Interviewer: How does a nanobody grip a helical surface where acidic side chains sit among hydrophobic ones and an arginine? The target is a DUF4279 domain-containing protein from bacteria: MAELARAVASLRVVGDDLQPDDVSALLGCAPTNAWAKGDTLTSHGASRTARFGMWSLQAEEAEPGDLDAQVAAILSRLTQDETVWAEVGYRYDLDLFCGWFMKYGNEGTTIGPDTMSALGRRGIPLDIDLYGGDSERVPD

The starting nanobody, numbered sequentially rather than by an antibody scheme, is: EVQLVESGGGLVQAGGSLGLSCSASGLSVGTNIMGWYRQAPGKQREFVARIFISGVTTYADTVKGRFTISRDNAKNTVYLQMNSLKPEDTAVYYCSSLTRSGTEYWGQGTLVTVSS

In silico complex, binder last:
């Protein structure tokens, strides 16, 4: 089984009443990207009003995929206080978003037990988006 | 019924200090997010300080280093210690609570006046 060709991973915290500075203080780290509900978001010359608050911390992209390294990089920057993680998960929606990009249809990766334990103890679900390369290469 | 009652407001000279209290009944300050807001005449209400259930605190930039929020779970009371007061701190100060269900409760406010 070939290794997963490419992976992205981001911790995401979402909530209607989320204030980015509150989450930064709770977790002990500045985000990669954040906004509050109602903020104006601009992308490619268009703007929209944020419909919910977001705080996210992105790991470096991995080629080949390496979720263990990506999770370790994210969590090493954040509080180890599980009481804080419980409060965050109670107040906000948490996940570890993974974008997994396959080159071909039979690729895999291993998630180590320490990674699974670290996410589980913090109440962080793993949310996986699988992008098959189809039977052909993706144009981009 | 949930009630939040602020006390400790008054007149103080610039550079002085003042401590506010918020006594809660009908909810526990240790299991709800507690906060202080203020409203100056003719202005919108603005965030001052928040204490999370975990004990983590956050502050508005305008008060960082001068104000301290704390709580005493045994007395079911939240405090705001205000030091190095400035005339622009003059406002009605409100205690707030955000419950697990997302319900917000507010006190009636206590007036703080800082004279030059």

Designer: It begins with CDR2 against target Asp22, Ala25, Leu26 and Glu87, CDR1 on Arg91, and CDR3 on Tyr90. Every structure and binding effect here is computed, not measured. Each round modifies the best design so far, the template.

Interviewer: Binder Thr99, in CDR3, grazes target Arg91. Gain, loss or no change from Thr99Ala?

Designer: A large predicted loss, with no reliable pose. So faint a contact doesn't explain it.

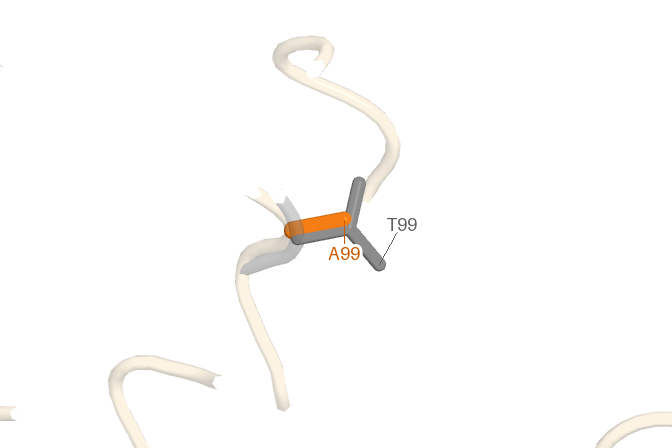
Thr99Ala overlaid on the template's pose, old side chain gray and new orange, with no target residue (blue in these close-ups) near enough to draw. The close-ups each come from a single predicted structure, whose polar contacts are dashed; the text counts only contacts that most of the models share.

Interviewer: Binder Ile53, in CDR2, hydrogen-bonds through its backbone to target Glu87. Is Ile53Thr favourable or unfavourable?

Designer: Unfavourable, as modelled, and the pose becomes uncertain. Threonine could make the same backbone bond, so the cause is unclear.

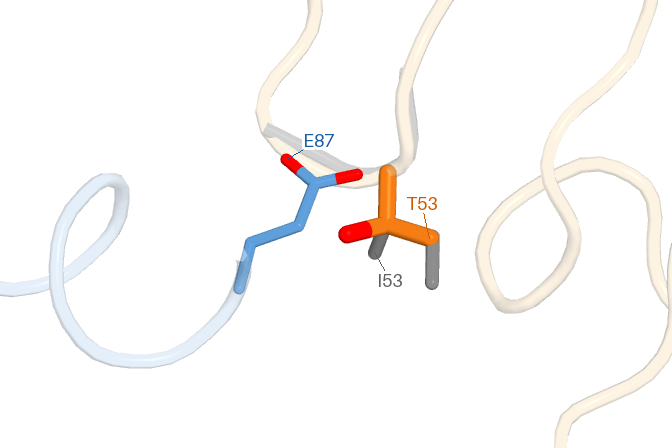
Ile53Thr overlaid on the template's pose, beside target Glu87.

Interviewer: Binder Ile33 packs on target Arg91, Arg50 pairs with Asp22, and Leu98 and Ser101 brush Arg91 and Tyr90 respectively. Does Ile33Trp/Arg50Lys/Leu98Arg/Ser101Gly tend to improve or spoil binding?

Designer: It is predicted to improve it, and becomes the template. The pose shifts. Trp33 spans target Asp22, Leu26, Arg91 and Tyr92 and hydrogen-bonds to Glu87. Lys50 and Arg98 both form salt bridges with Asp22, while Arg98 and Gly101 hydrogen-bond to Asp17. Broader packing and charge pairing probably help, but no single change can take credit.

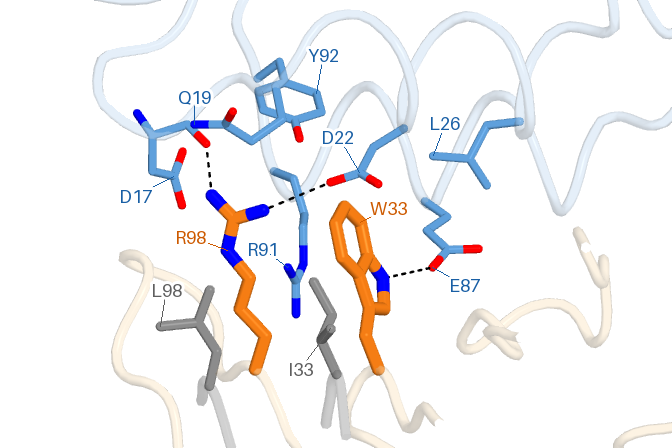
Ile33Trp and Leu98Arg among target Asp17, Asp22, Leu26, Glu87, Arg91 and Tyr92.

Interviewer: Assume Lys50Asp replaces the binder lysine paired with target Asp22. Is binding predicted to drop?

Designer: Yes, sharply, with no dependable pose. Two facing carboxylates would likely repel.

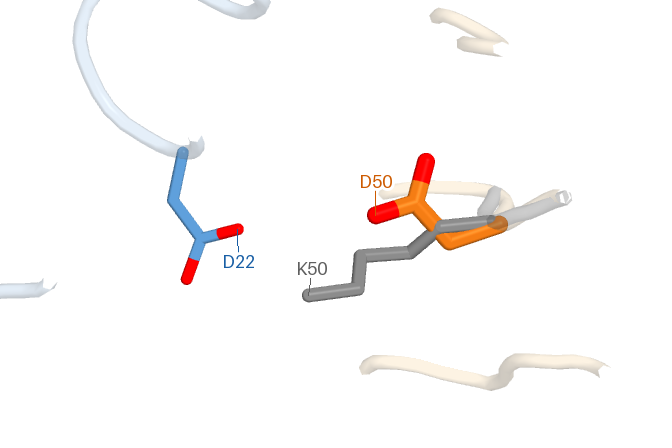
Lys50Asp overlaid on the template's pose, near target Asp22.

Interviewer: Binder Arg100 packs on target Tyr90 and hydrogen-bonds to its backbone. Gain or loss from Arg100Lys?

Designer: A predicted gain, so it joins the template. Lysine keeps both interactions, and the contacts don't reveal why it does better.

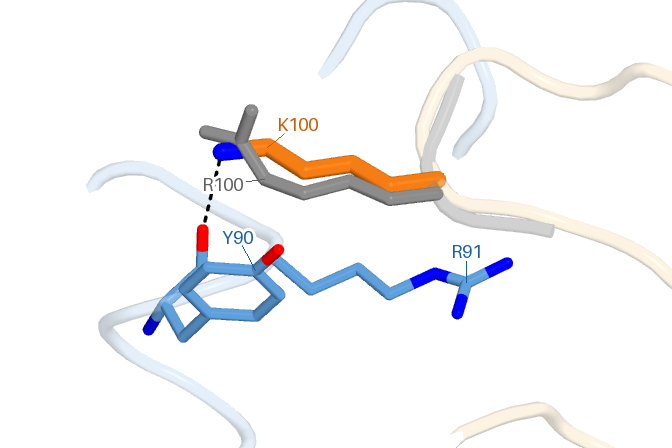
Arg100Lys beside target Tyr90 and Arg91.

Interviewer: Binder Gly102 lightly contacts target Asp17. Is Gly102Phe favourable?

Designer: Strongly unfavourable in the prediction. The ring packs on Asp17, but the pose shifts and binder Trp33 loses target Leu26. The added bulk may displace the nanobody.

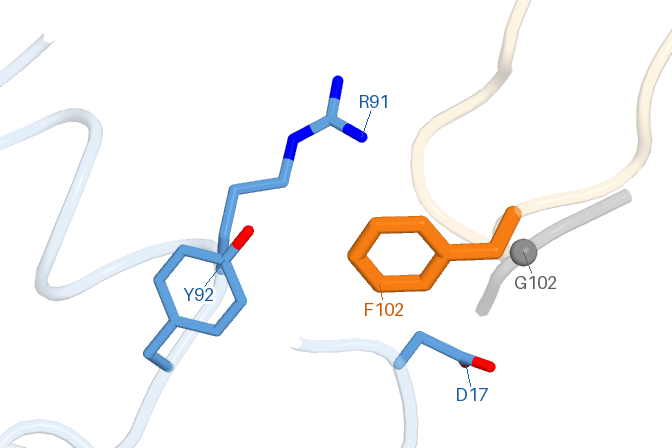
Gly102Phe with target Asp17, Arg91 and Tyr92.

Interviewer: Binder Arg98 contacts target Gln19, pairs with Asp22 and bonds through its backbone to Arg91, whose like charge is close. Gly101's backbone bonds to Asp17. Does Arg98Tyr/Gly101Lys help or hurt?

Designer: It is expected to hurt badly, and no convincing pose emerges. Losing the salt bridge or crowding the loop could be responsible.

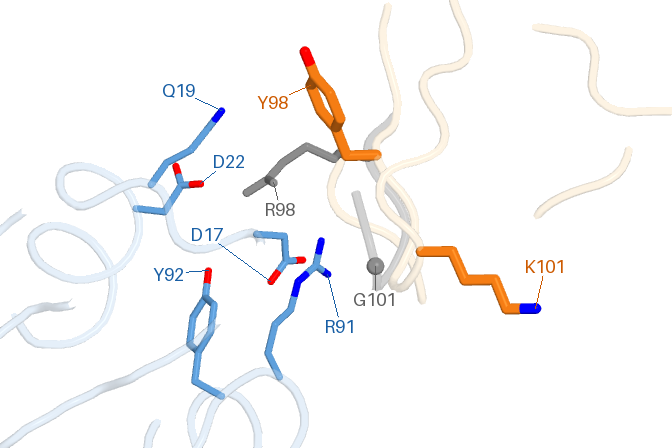
Arg98Tyr/Gly101Lys overlaid on the template's pose, near target Asp17, Gln19, Asp22 and Arg91.

Interviewer: Binder Ser54 packs on target Val84 and hydrogen-bonds to Glu87. Thr99's backbone bonds to Arg91, and Gly101 and Gly102 lie by Asp17. Would Ser54Asp/Thr99Asn/Gly101Arg/Gly102Trp lower binding?

Designer: Yes, a steep drop is predicted, with the pose unresolved. Aspartate may repel Glu87, and large replacements for the glycines may not fit.

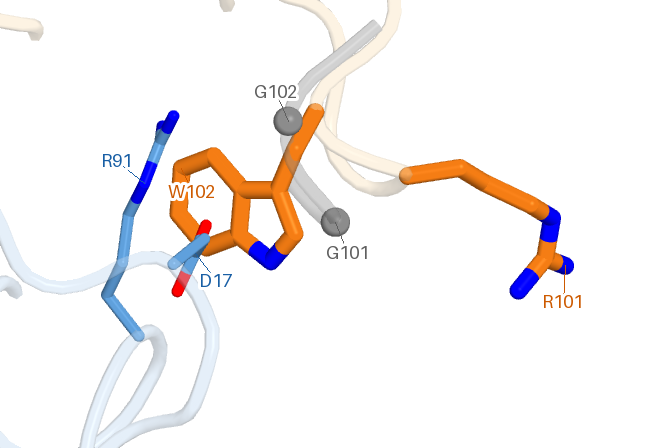
Gly101Arg and Gly102Trp overlaid on the template's pose, near target Asp17 and Arg91.

Interviewer: Binder Phe52 rests on target Asp22, Ala25 and Leu26. Gain or loss from Phe52Glu?

Designer: A heavy computed loss, without a credible pose. Glutamate presumably sacrifices hydrophobic packing while putting negative charge between target acids.

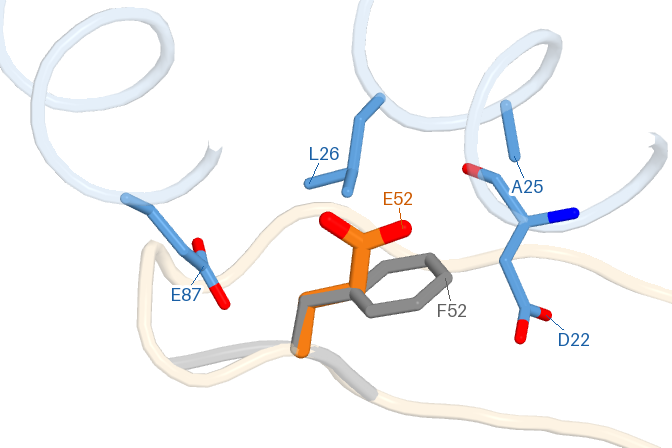
Phe52Glu overlaid on the template's pose, near target Asp22, Ala25, Leu26 and Glu87.

Interviewer: Binder Lys100 lies on target Tyr90, bonding to its backbone. How does Lys100Met fare?

Designer: Very unfavourably, by prediction, and the pose is in doubt. Methionine has similar reach but no charged hydrogen-bond donor, suggesting that packing alone is insufficient.

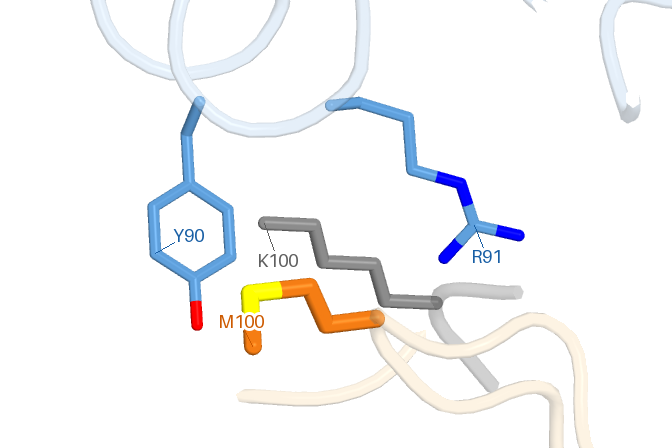
Lys100Met beside target Tyr90 and Arg91.

Interviewer: Binder Phe52 covers target Asp22, Ala25 and Leu26, and Thr58 touches Ala25. Does Phe52Ser/Thr58Leu improve or spoil things?

Designer: It spoils predicted binding considerably. Ser52 hydrogen-bonds to target Glu87 and Leu58 packs on Asp21 and Ala25, but binder Trp33 loses Tyr92 and Thr99 loses its bond to Arg91. The new contacts probably can't replace the ring's packing.

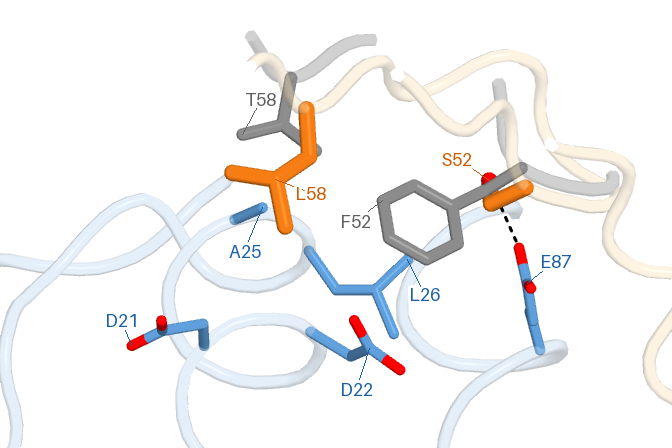
Phe52Ser/Thr58Leu with target Asp21, Asp22, Ala25, Leu26 and Glu87.

Interviewer: Binder Ile53 now packs on target Glu87 as well as bonding through its backbone, and Thr99's backbone bonds to Arg91. Assume Ile53Thr/Thr99Ala. Does binding drop?

Designer: No, it's predicted to rise, giving a new template. Both backbone bonds persist, and Thr53 adds a side-chain hydrogen bond to Glu87. Binder Gly102 bonds to target Asp17, and Arg98 no longer sits close to Arg91's charge. Each change loses alone in the starting design, so their value apparently depends on the reshaped interface or on each other.

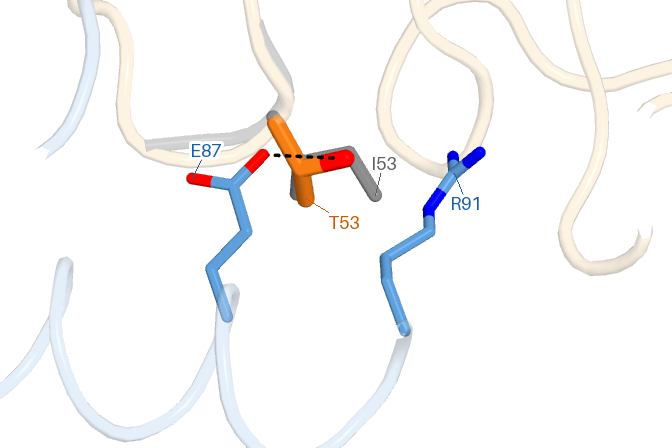
Ile53Thr with target Glu87 and Arg91.

Interviewer: Binder Lys50 pairs with target Asp22, Phe52 covers the Leu26 patch, Thr53 bonds to Glu87, and Glu104 has no lasting contact. Gain or loss from Lys50Arg/Phe52Tyr/Thr53Tyr/Glu104Thr?

Designer: A large predicted loss, with no trustworthy pose. Three larger side chains may overcrowd CDR2, though the culprit can't be isolated.

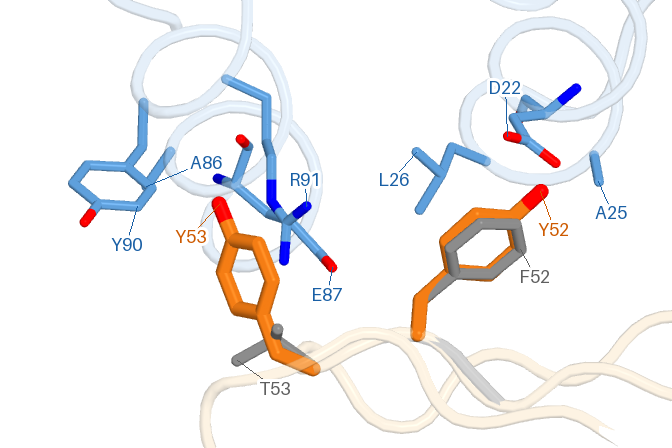
Phe52Tyr and Thr53Tyr overlaid on the template's pose, near target Asp22, Leu26, Glu87 and Tyr90.

Interviewer: Binder Trp33 bridges target Asp22, Leu26, Glu87, Arg91 and Tyr92, while Arg98 bonds to Asp17, Gln19 and Arg91. Is reverting both, Trp33Ile/Arg98Leu, favourable?

Designer: Highly unfavourable, as computed, and the pose is uncertain. These smaller, nonpolar side chains cannot hydrogen-bond, so at least one of the pair seems important.

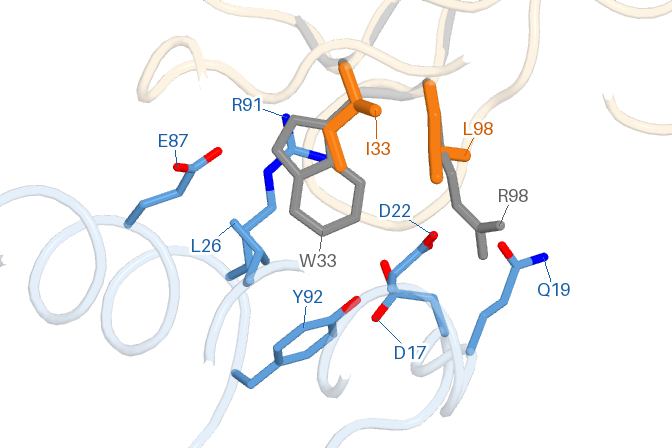
Trp33Ile/Arg98Leu overlaid on the template's pose, among target Asp17, Gln19, Asp22, Leu26, Glu87, Arg91 and Tyr92.

Interviewer: Binder Gly102 bonds through its backbone to target Asp17. Does Gly102Trp help or hurt?

Designer: It is predicted to hurt greatly, leaving no settled pose. As with phenylalanine, the loop may lack room for a ring or need glycine's flexibility.

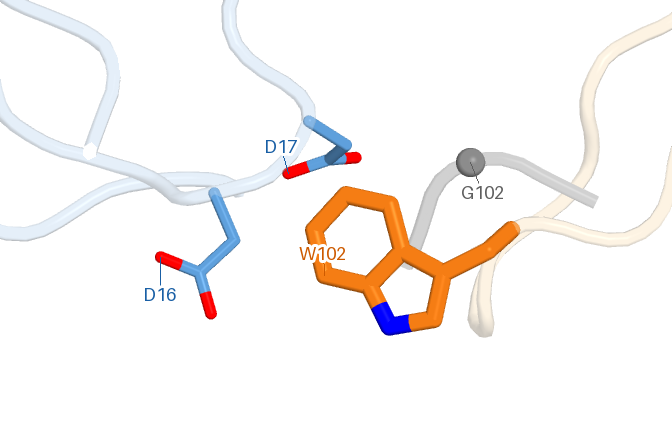
Gly102Trp overlaid on the template's pose, near target Asp16 and Asp17.

Interviewer: Binder Thr31 skims target Arg91, and Phe52 sits on Asp22, Ala25 and Leu26. Would Thr31Tyr/Phe52Trp lower binding?

Designer: Yes, a major drop is expected, with no reliable pose. Either larger ring could disrupt the fit.

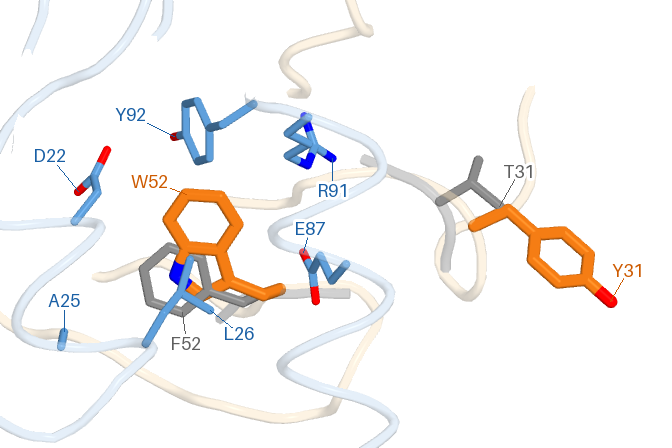
Thr31Tyr/Phe52Trp with target Asp22, Ala25, Leu26, Glu87, Arg91 and Tyr92.

Interviewer: Binder Ala99's backbone bonds to target Arg91. Gain or loss from Ala99Phe?

Designer: A severe predicted loss, and no clear pose. A ring may obstruct the backbone's close approach.

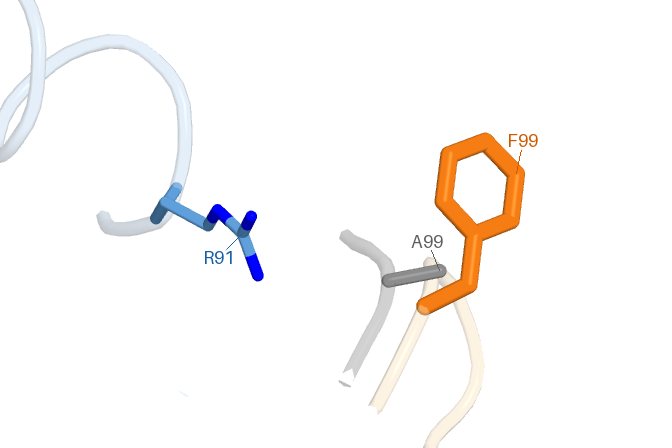
Ala99Phe overlaid on the template's pose, beside target Arg91.

Interviewer: Which design comes out best?

Designer: The one carrying Ile33Trp/Arg50Lys/Ile53Thr/Leu98Arg/Thr99Ala/Arg100Lys/Ser101Gly, predicted to bind far better than the start, with a confidently modelled interface: EVQLVESGGGLVQAGGSLGLSCSASGLSVGTNWMGWYRQAPGKQREFVAKIFTSGVTTYADTVKGRFTISRDNAKNTVYLQMNSLKPEDTAVYYCSSRAKGGTEYWGQGTLVTVSS

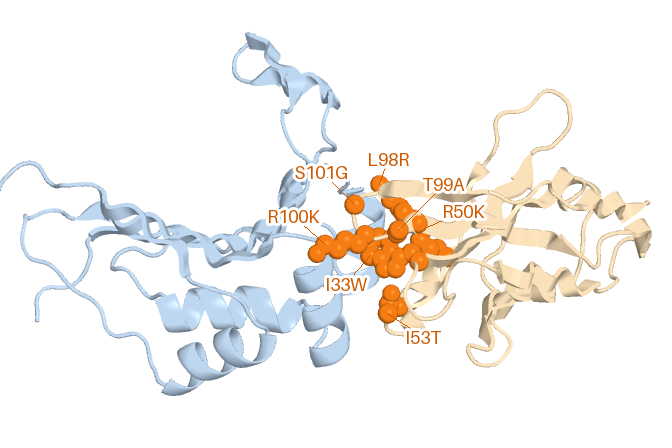
The final complex, target pale blue and binder pale orange, with side chains that differ from the start as orange spheres.

Interviewer: What does this target want from a binder?

Designer: The predictions favour an aromatic centre, binder Trp33 and Phe52, over target Leu26 and its neighbours. Around it, they favour positive side chains: Lys50 paired with Asp22, Arg98 reaching Asp17 and Gln19, and Lys100 bonding to Tyr90's backbone. Small hydroxyl residues at binder positions 53 and 54 suit target Glu87, while Ala99, Gly101 and Gly102 let the CDR3 backbone meet Arg91 and Asp17. Several of these preferences rest on combined changes.

The predictions argue against acids at binder positions 50 and 52, removing the donor at 100, and rings at 99 or 102. Every variant replacing Phe52 also fares worse.